The target was an ArsA family ATPase from Gammaproteobacteria, and the sequence used may be only one domain of it. The binder was a 70-residue miniprotein with one helix followed by three strands. Every complex described here was modeled by computer, and every verdict on binding is a prediction from those models, not a laboratory result.

Target sequence: MADPAEHATNGMNERNKAITETLLARQRLLQRTREILTDARQSALLFVLTPEKLPILETARAVQSLQQEKLPLAGLVVNRILPDSADGDFLAARRAQEQVHLAQIAQDFASLPRFKVPLQATDIQGLTALQSMASLLKQAGL

Starting binder sequence: DLFEKILSARETLLEQAEKNEDDDVFVFEVEVELDDNVKVKIVLVTEKNDDGSDFIYIFVFFSFFSSSSQ

This is the structural model for those sequences.
């Protein structure tokens, strides 16, 4: 019968080998994933923001951070823009404030393509809308 | 740290895509907190290139919460 201390040492060596192999496999997967995400032929990243101060600030910080990682940024989707057909004194004031933010977006992200999406009368949001956006971007050659 | 969250989301998408081969387009969504008042939502949408290979659109959203919004 094996010495109890030797048996425990063998179990520790087997566990250490398994941990090392798992870490190496994980590292290879992350490296492959990084290569795919930085390849503009396999992926495109877009930030989706409303034309408001806080989304603009966070998006600007994120753009700078991801450009340092050389991640291919395809552009911005500027969402929930008040449509021209939405009239009224209340919406006219909101539209004026929105124009300030749209000008800021144009200034801060001049080097990125920007795709403007009007606020829709029905609130159809979520995954179906994003699938439609992806199809339109693919058609446009993005 | 946003880059690492995007990497993790893509890895999860890969695992789920193996389980759901029937869809032409696969969508994966994850939402995580960056700060006390800031969440990021990451949505990955797969499309097919003409040659059958995958192309992935990564949509990144920020959302903001305040307990004193009244």
């Amino acid at each position: 019968m094996a010495d109890p201390a030797e048996h425990a040492t063998n179990g520790m060596n087997e566990r250490n080998k398994a941990i090392t192999e798992t870490l190496l496999a994980r590292q290879r997967l992350l490296q492959r994933t990084r290569e795919i995400l930085t390849d503009a032929r396999q992926s495109a990243l877009l930030f989706v923001l409303t034309p408001e101060k806080l989304p603009i600030l966070e998006t600007a910080r994120a753009v700078q951070s991801l450009q340092q990682e050389k991640l291919p940024l395809a552009g911005l989707v500027v969402n929930r823009i008040l449509p021209d057909s939405a009239d009224g004194d209340f919406l006219a004031a909101r539209r004026a404030q929105e124009q300030v933010h749209l000008a800021q977006i144009a200034q801060d992200f001049a080097s990125l393509p920007r795709f403007k999406v009007p606020l829709q009368a029905t609130d159809i949001q979520g995954l179906t809308a994003l699938q439609s956006m992806a199809s339109l971007l693919k058609q446009a050659g993005l | 740290d946003l880059f690492e969250k995007i990497l993790s989301a893509r890895e999860t998408l890969l695992e789920q895509a193996e389980k759901n081969e029937d869809d032409d387009v696969f969508v994966f969504e994850v939402e995580v907190e960056l700060d006390d008042n800031v969440k990021v939502k990451i949505v990955l949408v797969t499309e097919k290139n003409d040659d059958g290979s995958d192309f992935i659109y990564i949509f990144v959203f920020f959302s903001f919460f305040s307990s004193s919004s009244q």

The starting design sat with its third strand alongside a target strand. Backbone hydrogen bonds from binder I56, I58 and V60 ran to target residues between Q42 and V48, so the two sheets joined edge to edge. On one side, the binder's helix placed L2, F3, I6, L7 and R10 against target helix residues such as T33, R34, A62, L66 and E69. On the other, binder strand residues V27, V43, V45, Y57 and F59 met a target helix running from L127 to K138. Each candidate below changed the incumbent, meaning the best design up to that point.

## Candidate 1: F3N

Binder F3 sat on the helix, with its ring against target R34, L66, E69 and L71. The replacement put a small polar amide there. The candidate was expected to be a weaker binder, so F3 stayed. In the model, N3 hydrogen-bonded to the backbone of target S65 and still touched E69, but contact with L66 and L71 was gone. The likely reason is that one polar bond did not repay the loss of a large greasy ring.

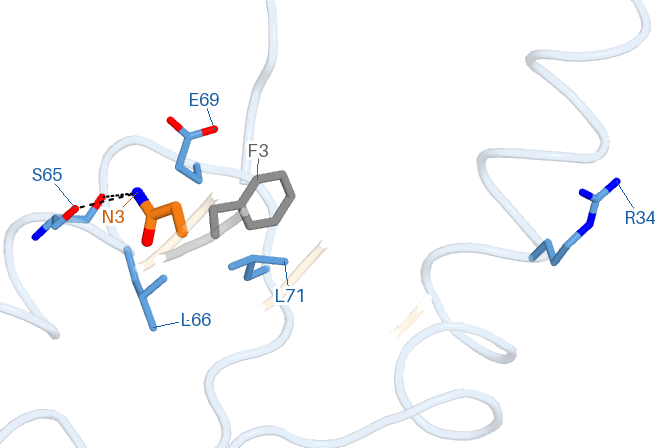
F3N in close-up, with the old side chain in gray, the new one in orange and target residues R34, S65, L66, E69 and L71 in blue. In every panel, a dashed line is a polar contact in that particular model; the discussion ignores those that don't recur across predictions.

## Candidate 2: E29D

Binder E29, on the first strand, lay against target L127 through the carbon chain of its side chain. The replacement kept the negative charge but shortened the reach by one carbon. Predicted binding was weaker, and E29 was kept. D29 made no steady contact with the target. As the charge was unchanged, the shorter side chain is the probable cause.

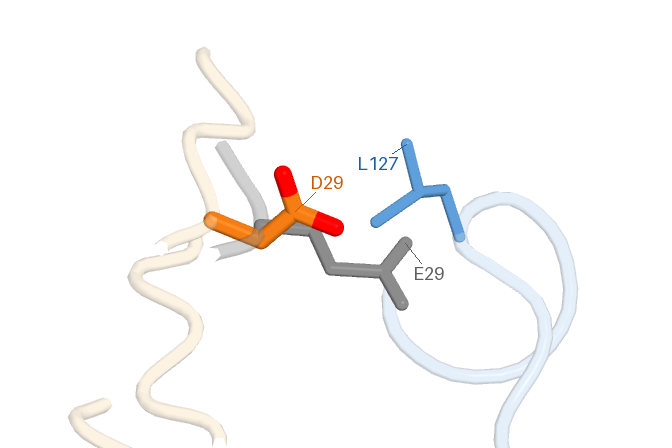
E29D in close-up, beside target L127.

## Candidate 3: L2E

Binder L2, near the start of the helix, filled a greasy patch made by target F47, A62 and L66. The replacement introduced a negative charge. The incumbent held its place, since this version was expected to be a weaker binder. E2 found no steady partner, and neighboring F3 lost its contacts with target R34, E69 and L71. A charged group probably has little to gain beside such nonpolar residues.

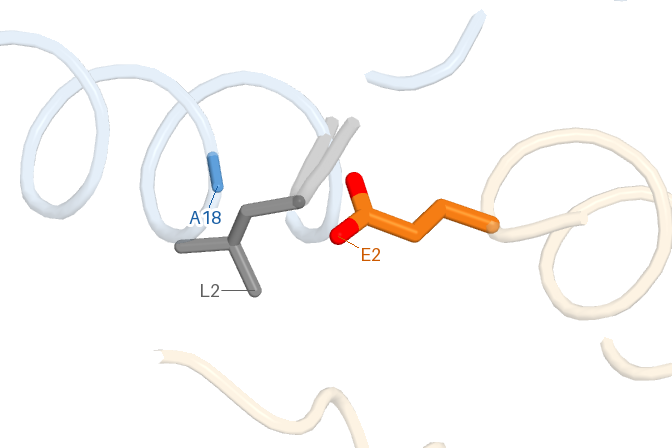
L2E in close-up near target A18, with the old binder laid onto the new pose.

## Candidate 4: F3Y, F55V and F61Y

Three binder phenylalanines changed together. F3 touched target R34, L66, E69 and L71; F55, on the third strand, covered R41 to A44; F61, further along that strand, met V48 and L130. The model put this candidate about level with the incumbent, which was retained. Y3 kept most of its contacts, V55 touched only Q42, and Y61 touched only V48. The trio shows that these changes were tolerated together, but not what each one did alone.

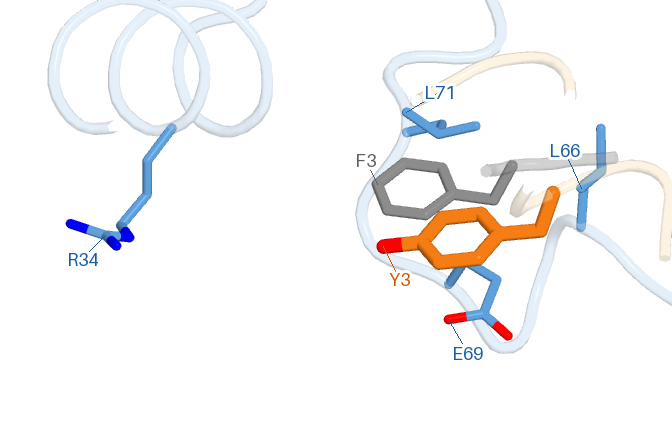
F3Y in close-up, with target residues R34, L66, E69 and L71.

## Candidate 5: L7F, Y57N and I58F

Binder L7 lay on the helix against target T33 and R34. Y57, on the third strand, touched A44, A134, L137, K138 and L142, and its side chain hydrogen-bonded to the backbone of K138 and L142. I58 paired backbone to backbone with A44 and L46 while its side chain met L45. With all three replaced, predicted binding was far weaker, and none was kept. The model could not place the binder reliably, so there are no trustworthy new contacts to read. Trading the broad Y57 ring for a small amide may have hurt, but the three effects cannot be separated.

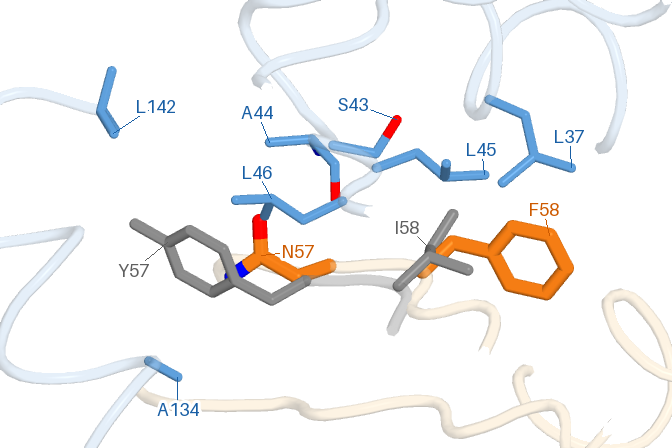
Y57N and I58F in close-up, with the variant laid onto the earlier design's pose and target residues L37, S43, A44, L45, L46, A134 and L142.

## Candidate 6: F61E

Binder F61, near the end of the third strand, rested on target V48 and L130. The replacement exchanged the ring for a negatively charged chain. This candidate was expected to be a stronger binder and became the incumbent, so E61 was carried forward. E61 still touched V48 but let go of L130. At the far end of the binder, D1 gained a salt bridge with target R26, while L2 lost contact with F47 and L66. The contacts do not clearly explain the gain; they suggest only that a large greasy ring was not needed at position 61.

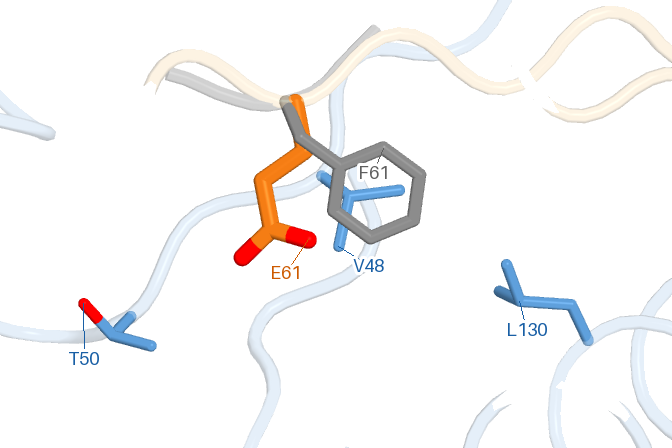
F61E in close-up, with target residues V48, T50 and L130.

## Candidate 7: E29D, F55Y and I58L

In the new incumbent, binder E29 only grazed target L127, F55 covered A40 to A44, and I58 touched S43 and L45 alongside its backbone pairing. All three were replaced at once. The result was a weaker predicted binder, and the incumbent stood. D29 again had no steady contact. Y55 gained side-chain hydrogen bonds to the backbone of A40 and S43, and L58 kept its strand pairing. The D29 result echoes candidate 2, though the trio cannot assign the loss to it.

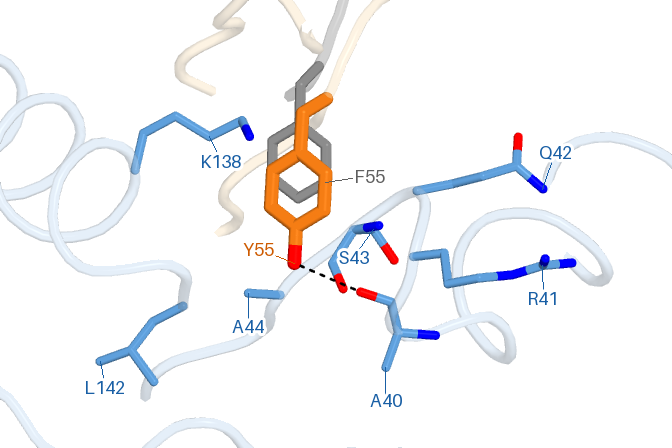
F55Y in close-up, with target residues A40, R41, Q42, S43, A44, K138 and L142.

## Candidate 8: F3Y

Binder F3 now touched target L29, L30, T33, L66 and L71. This replacement, part of an earlier trio, was tried alone and added one hydroxyl to the ring. It was expected to bind less well than the incumbent, and F3 remained. Y3 touched only E69 and L71, and the D1 salt bridge with target R26 disappeared. The added polar group probably suited this mostly greasy site poorly.

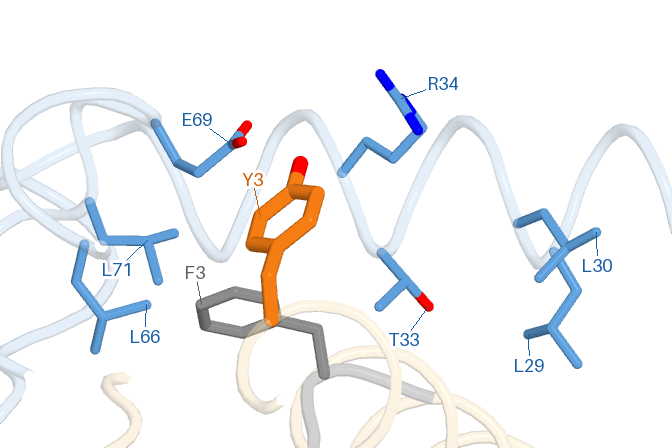
F3Y in close-up, with target residues L29, L30, T33, R34, L66, E69 and L71.

## Candidate 9: D1W, R10W and I58W

Binder D1 held its salt bridge with target R26 and touched L29. R10 hydrogen-bonded to Q42 and S43 and lay against I36, close to the like-charged R32. I58 touched S43 and L45 within the paired strand. Three tryptophans replaced them, and predicted binding fell a long way; the incumbent was unchanged. W1 moved to A62 and S65, W10 met L29, T33 and I36, and W58 kept its backbone pairing while reaching L37. New contacts did not rescue the design. Bulk may have been a problem, but the model does not show at which position.

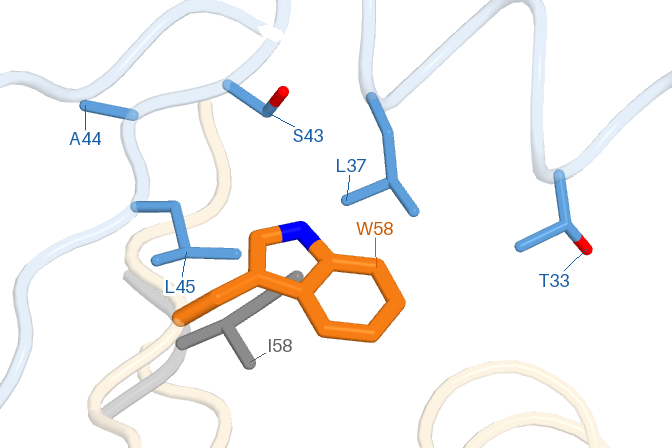
I58W in close-up, with target residues T33, L37, S43, A44 and L45.

## Candidate 10: I56L

Binder I56, on the third strand, joined the target through backbone hydrogen bonds with Q42 and A44. The replacement only changed the shape of a greasy side chain. No real difference in binding was predicted, and I56 stayed. L56 kept both backbone bonds and added contact with target S43. Similar size and greasiness fit the neutral result.

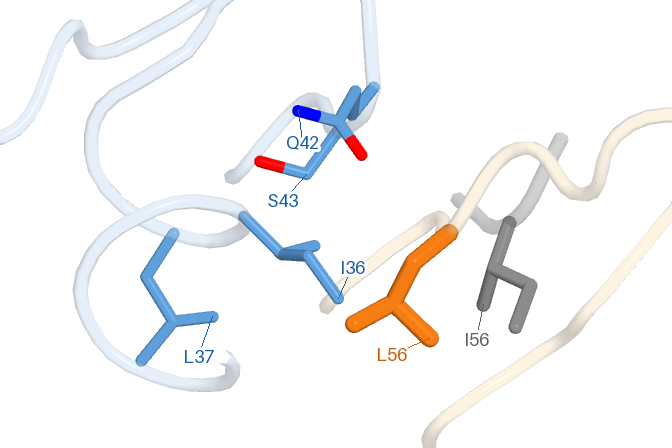
I56L in close-up, with target residues I36, L37, Q42 and S43.

## Candidate 11: D54A

Binder D54, at the start of the third strand, came only lightly near target R41 and Q42. The replacement removed its charge. The model expected a weaker binder, so D54 was kept. A54 made just a glancing contact with Q42. Losing a negative charge near positively charged R41 may have contributed, but contacts this slight do not settle it.

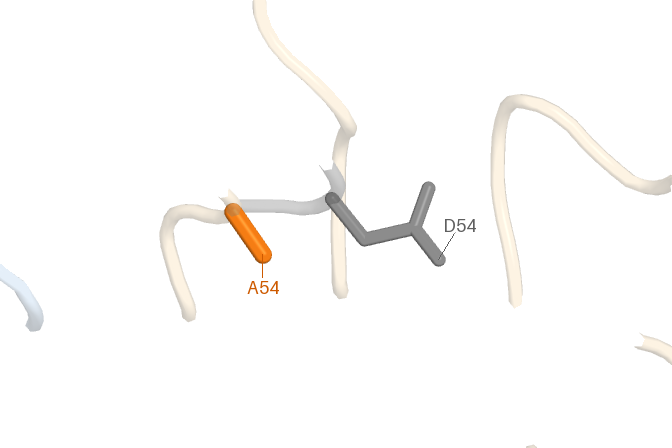
D54A in close-up, with no target residue close enough to be drawn.

## Candidate 12: F55W

Binder F55 lay across target residues A40 to A44. The replacement offered a larger ring able to hydrogen-bond. Even so modest a change in character was expected to give a weaker binder, and F55 stayed. W55 kept every old contact, added L142 and hydrogen-bonded to its backbone. The local contacts therefore do not explain the loss.

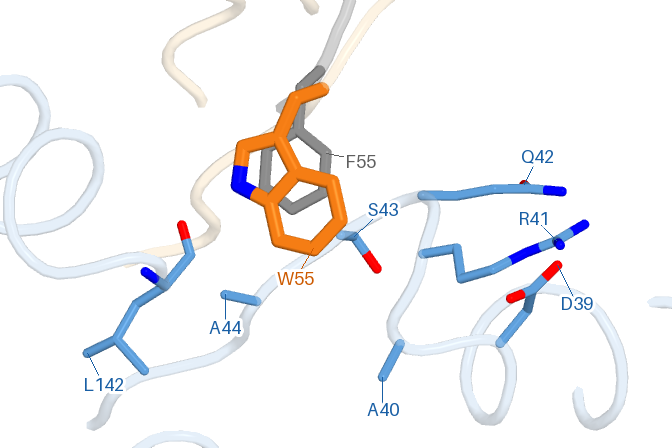
F55W in close-up, with target residues D39, A40, R41, Q42, S43, A44 and L142.

## Candidate 13: V45L

Binder V45, on the second strand, touched target Q131 and A134. The replacement lengthened a greasy side chain. Predicted binding was about the same, leaving the incumbent in place. L45 shifted its contact to L130, and nearby E47 formed a salt bridge with target K138. One greasy contact probably stood in for another.

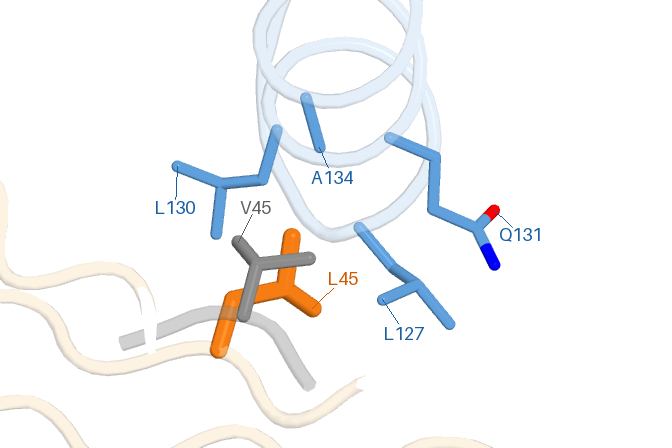
V45L in close-up, with target residues L127, L130, Q131 and A134.

## Candidate 14: I56Q, V60Y and F62N

Binder I56 and V60 both paired with the target strand through their backbones, and V60 also touched F47. F62 filled a site formed by target F47, E58, T59 and A62. The combined replacements were expected to make a far weaker binder, and none was adopted. Q56 and Y60 kept their backbone bonds, but N62 made only glancing contacts. Losing the F62 ring is a plausible cause, though the trio does not isolate it.

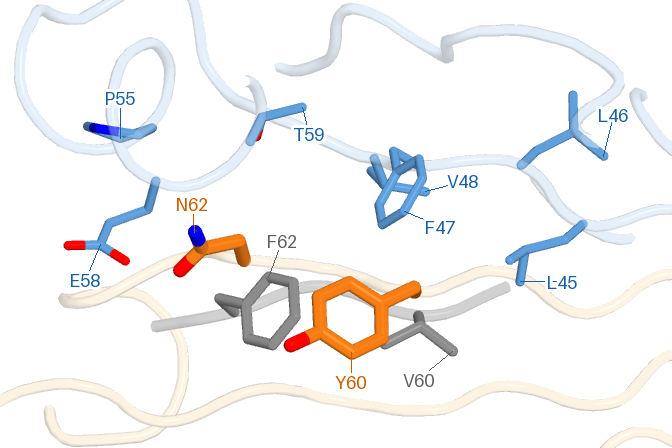
V60Y and F62N in close-up, with target residues L45, L46, F47, V48, P55, E58 and T59.

## Candidate 15: R10F

Binder R10 touched target I36, hydrogen-bonded to Q42 and S43, and sat near the like-charged R32. The replacement gave up charge for an aromatic ring. The two designs were predicted to bind about equally, and R10 stayed. F10 met T33, I36 and L37. Greasy contact may have offset the lost hydrogen bonds.

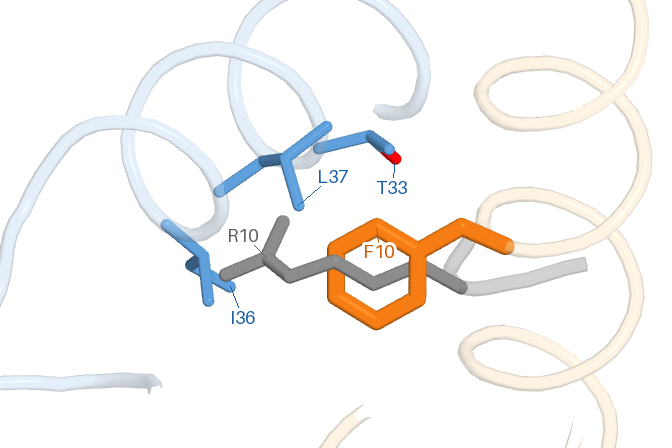
R10F in close-up, with the old binder laid onto the new pose and target residues T33, I36 and L37.

## Candidate 16: E4R, E29S and I56L

Binder E4 touched target L29, E29 grazed L127, and I56 held its backbone bonds with Q42 and A44. Together the replacements left predicted binding roughly unchanged, and the incumbent remained. R4 had no steady contact, S29 touched L127, and L56 again kept its pairing. Only I56L had been tested alone, with the same neutral result.

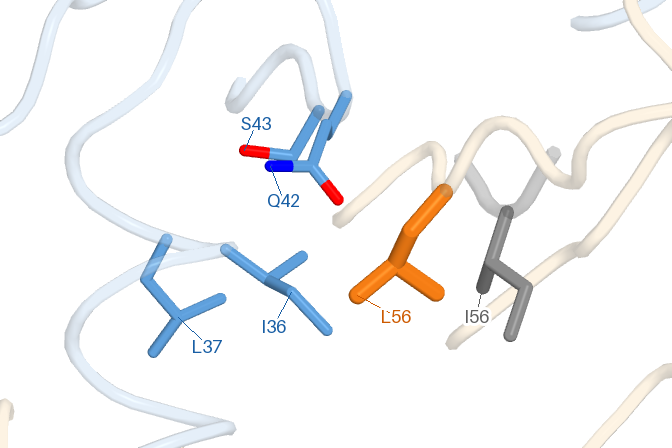
I56L in close-up, with target residues I36, L37, Q42 and S43.

## Candidate 17: K5L, E11A and Y57F

Binder K5 and E11, both on the helix, had no steady target contact. Y57 touched A44, A134, L137, K138 and L142 and hydrogen-bonded to the backbone of the last two. With these replacements the design was expected to be a stronger binder, and all three were carried forward. L5 still touched nothing steadily, A11 met L29 and T33, and F57 kept its old contacts and added L46, without the hydrogen bonds. L2 regained F47, A62 and L66, while the D1 salt bridge was lost. Greater greasiness probably suited these surfaces, but the three shares are unknown.

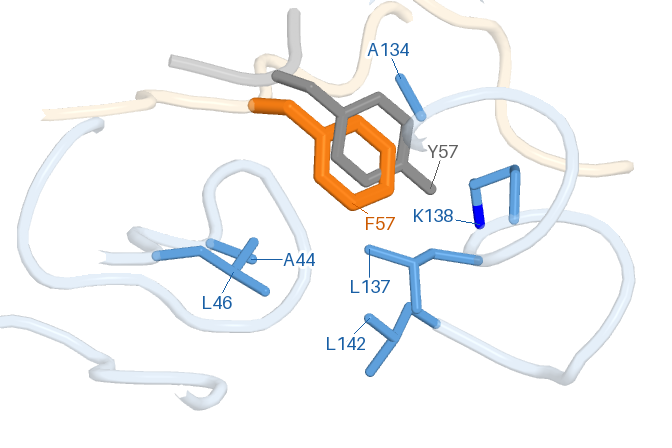
Y57F in close-up, with target residues A44, L46, A134, L137, K138 and L142.

## Where the design ended

The last candidate was the best overall. It carried K5L, E11A, Y57F and F61E, and was predicted to bind far more strongly than the starting design.

Final binder sequence: DLFELILSARATLLEQAEKNEDDDVFVFEVEVELDDNVKVKIVLVTEKNDDGSDFIFIFVEFSFFSSSSQ

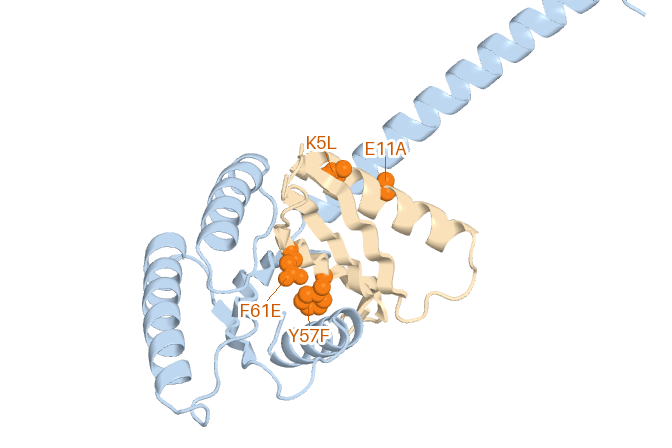
The whole final complex, with the target in pale blue, the binder in pale orange and the side chains that differ from the start as orange spheres.

## What this target wants from a binder

The predictions favored a strand that pairs with target residues Q42 to V48, flanked by greasy side chains on both sides. On the helix, position 2 wanted a greasy residue such as leucine, and position 3 a phenylalanine: asparagine and tyrosine each looked worse there alone, although tyrosine was tolerated within one trio. Position 10 accepted arginine or phenylalanine about equally.

On the strands, position 45 took valine or leucine, and position 56 isoleucine or leucine. Position 55 favored phenylalanine over tryptophan, for reasons the contacts do not show. Position 29 favored glutamate over the shorter aspartate. Position 61 did better with glutamate than with phenylalanine, so more grease was not always an improvement. D54 also seemed worth keeping.

Other lessons are less certain because the replacements came together. An aromatic ring at 57 and at 62 seems wise, since asparagine at either appeared only in candidates predicted to be far weaker. Isoleucine at 58 is the safer choice, as every group that changed it fared worse. The D1 salt bridge with target R26 looks optional, because the best design lacked it.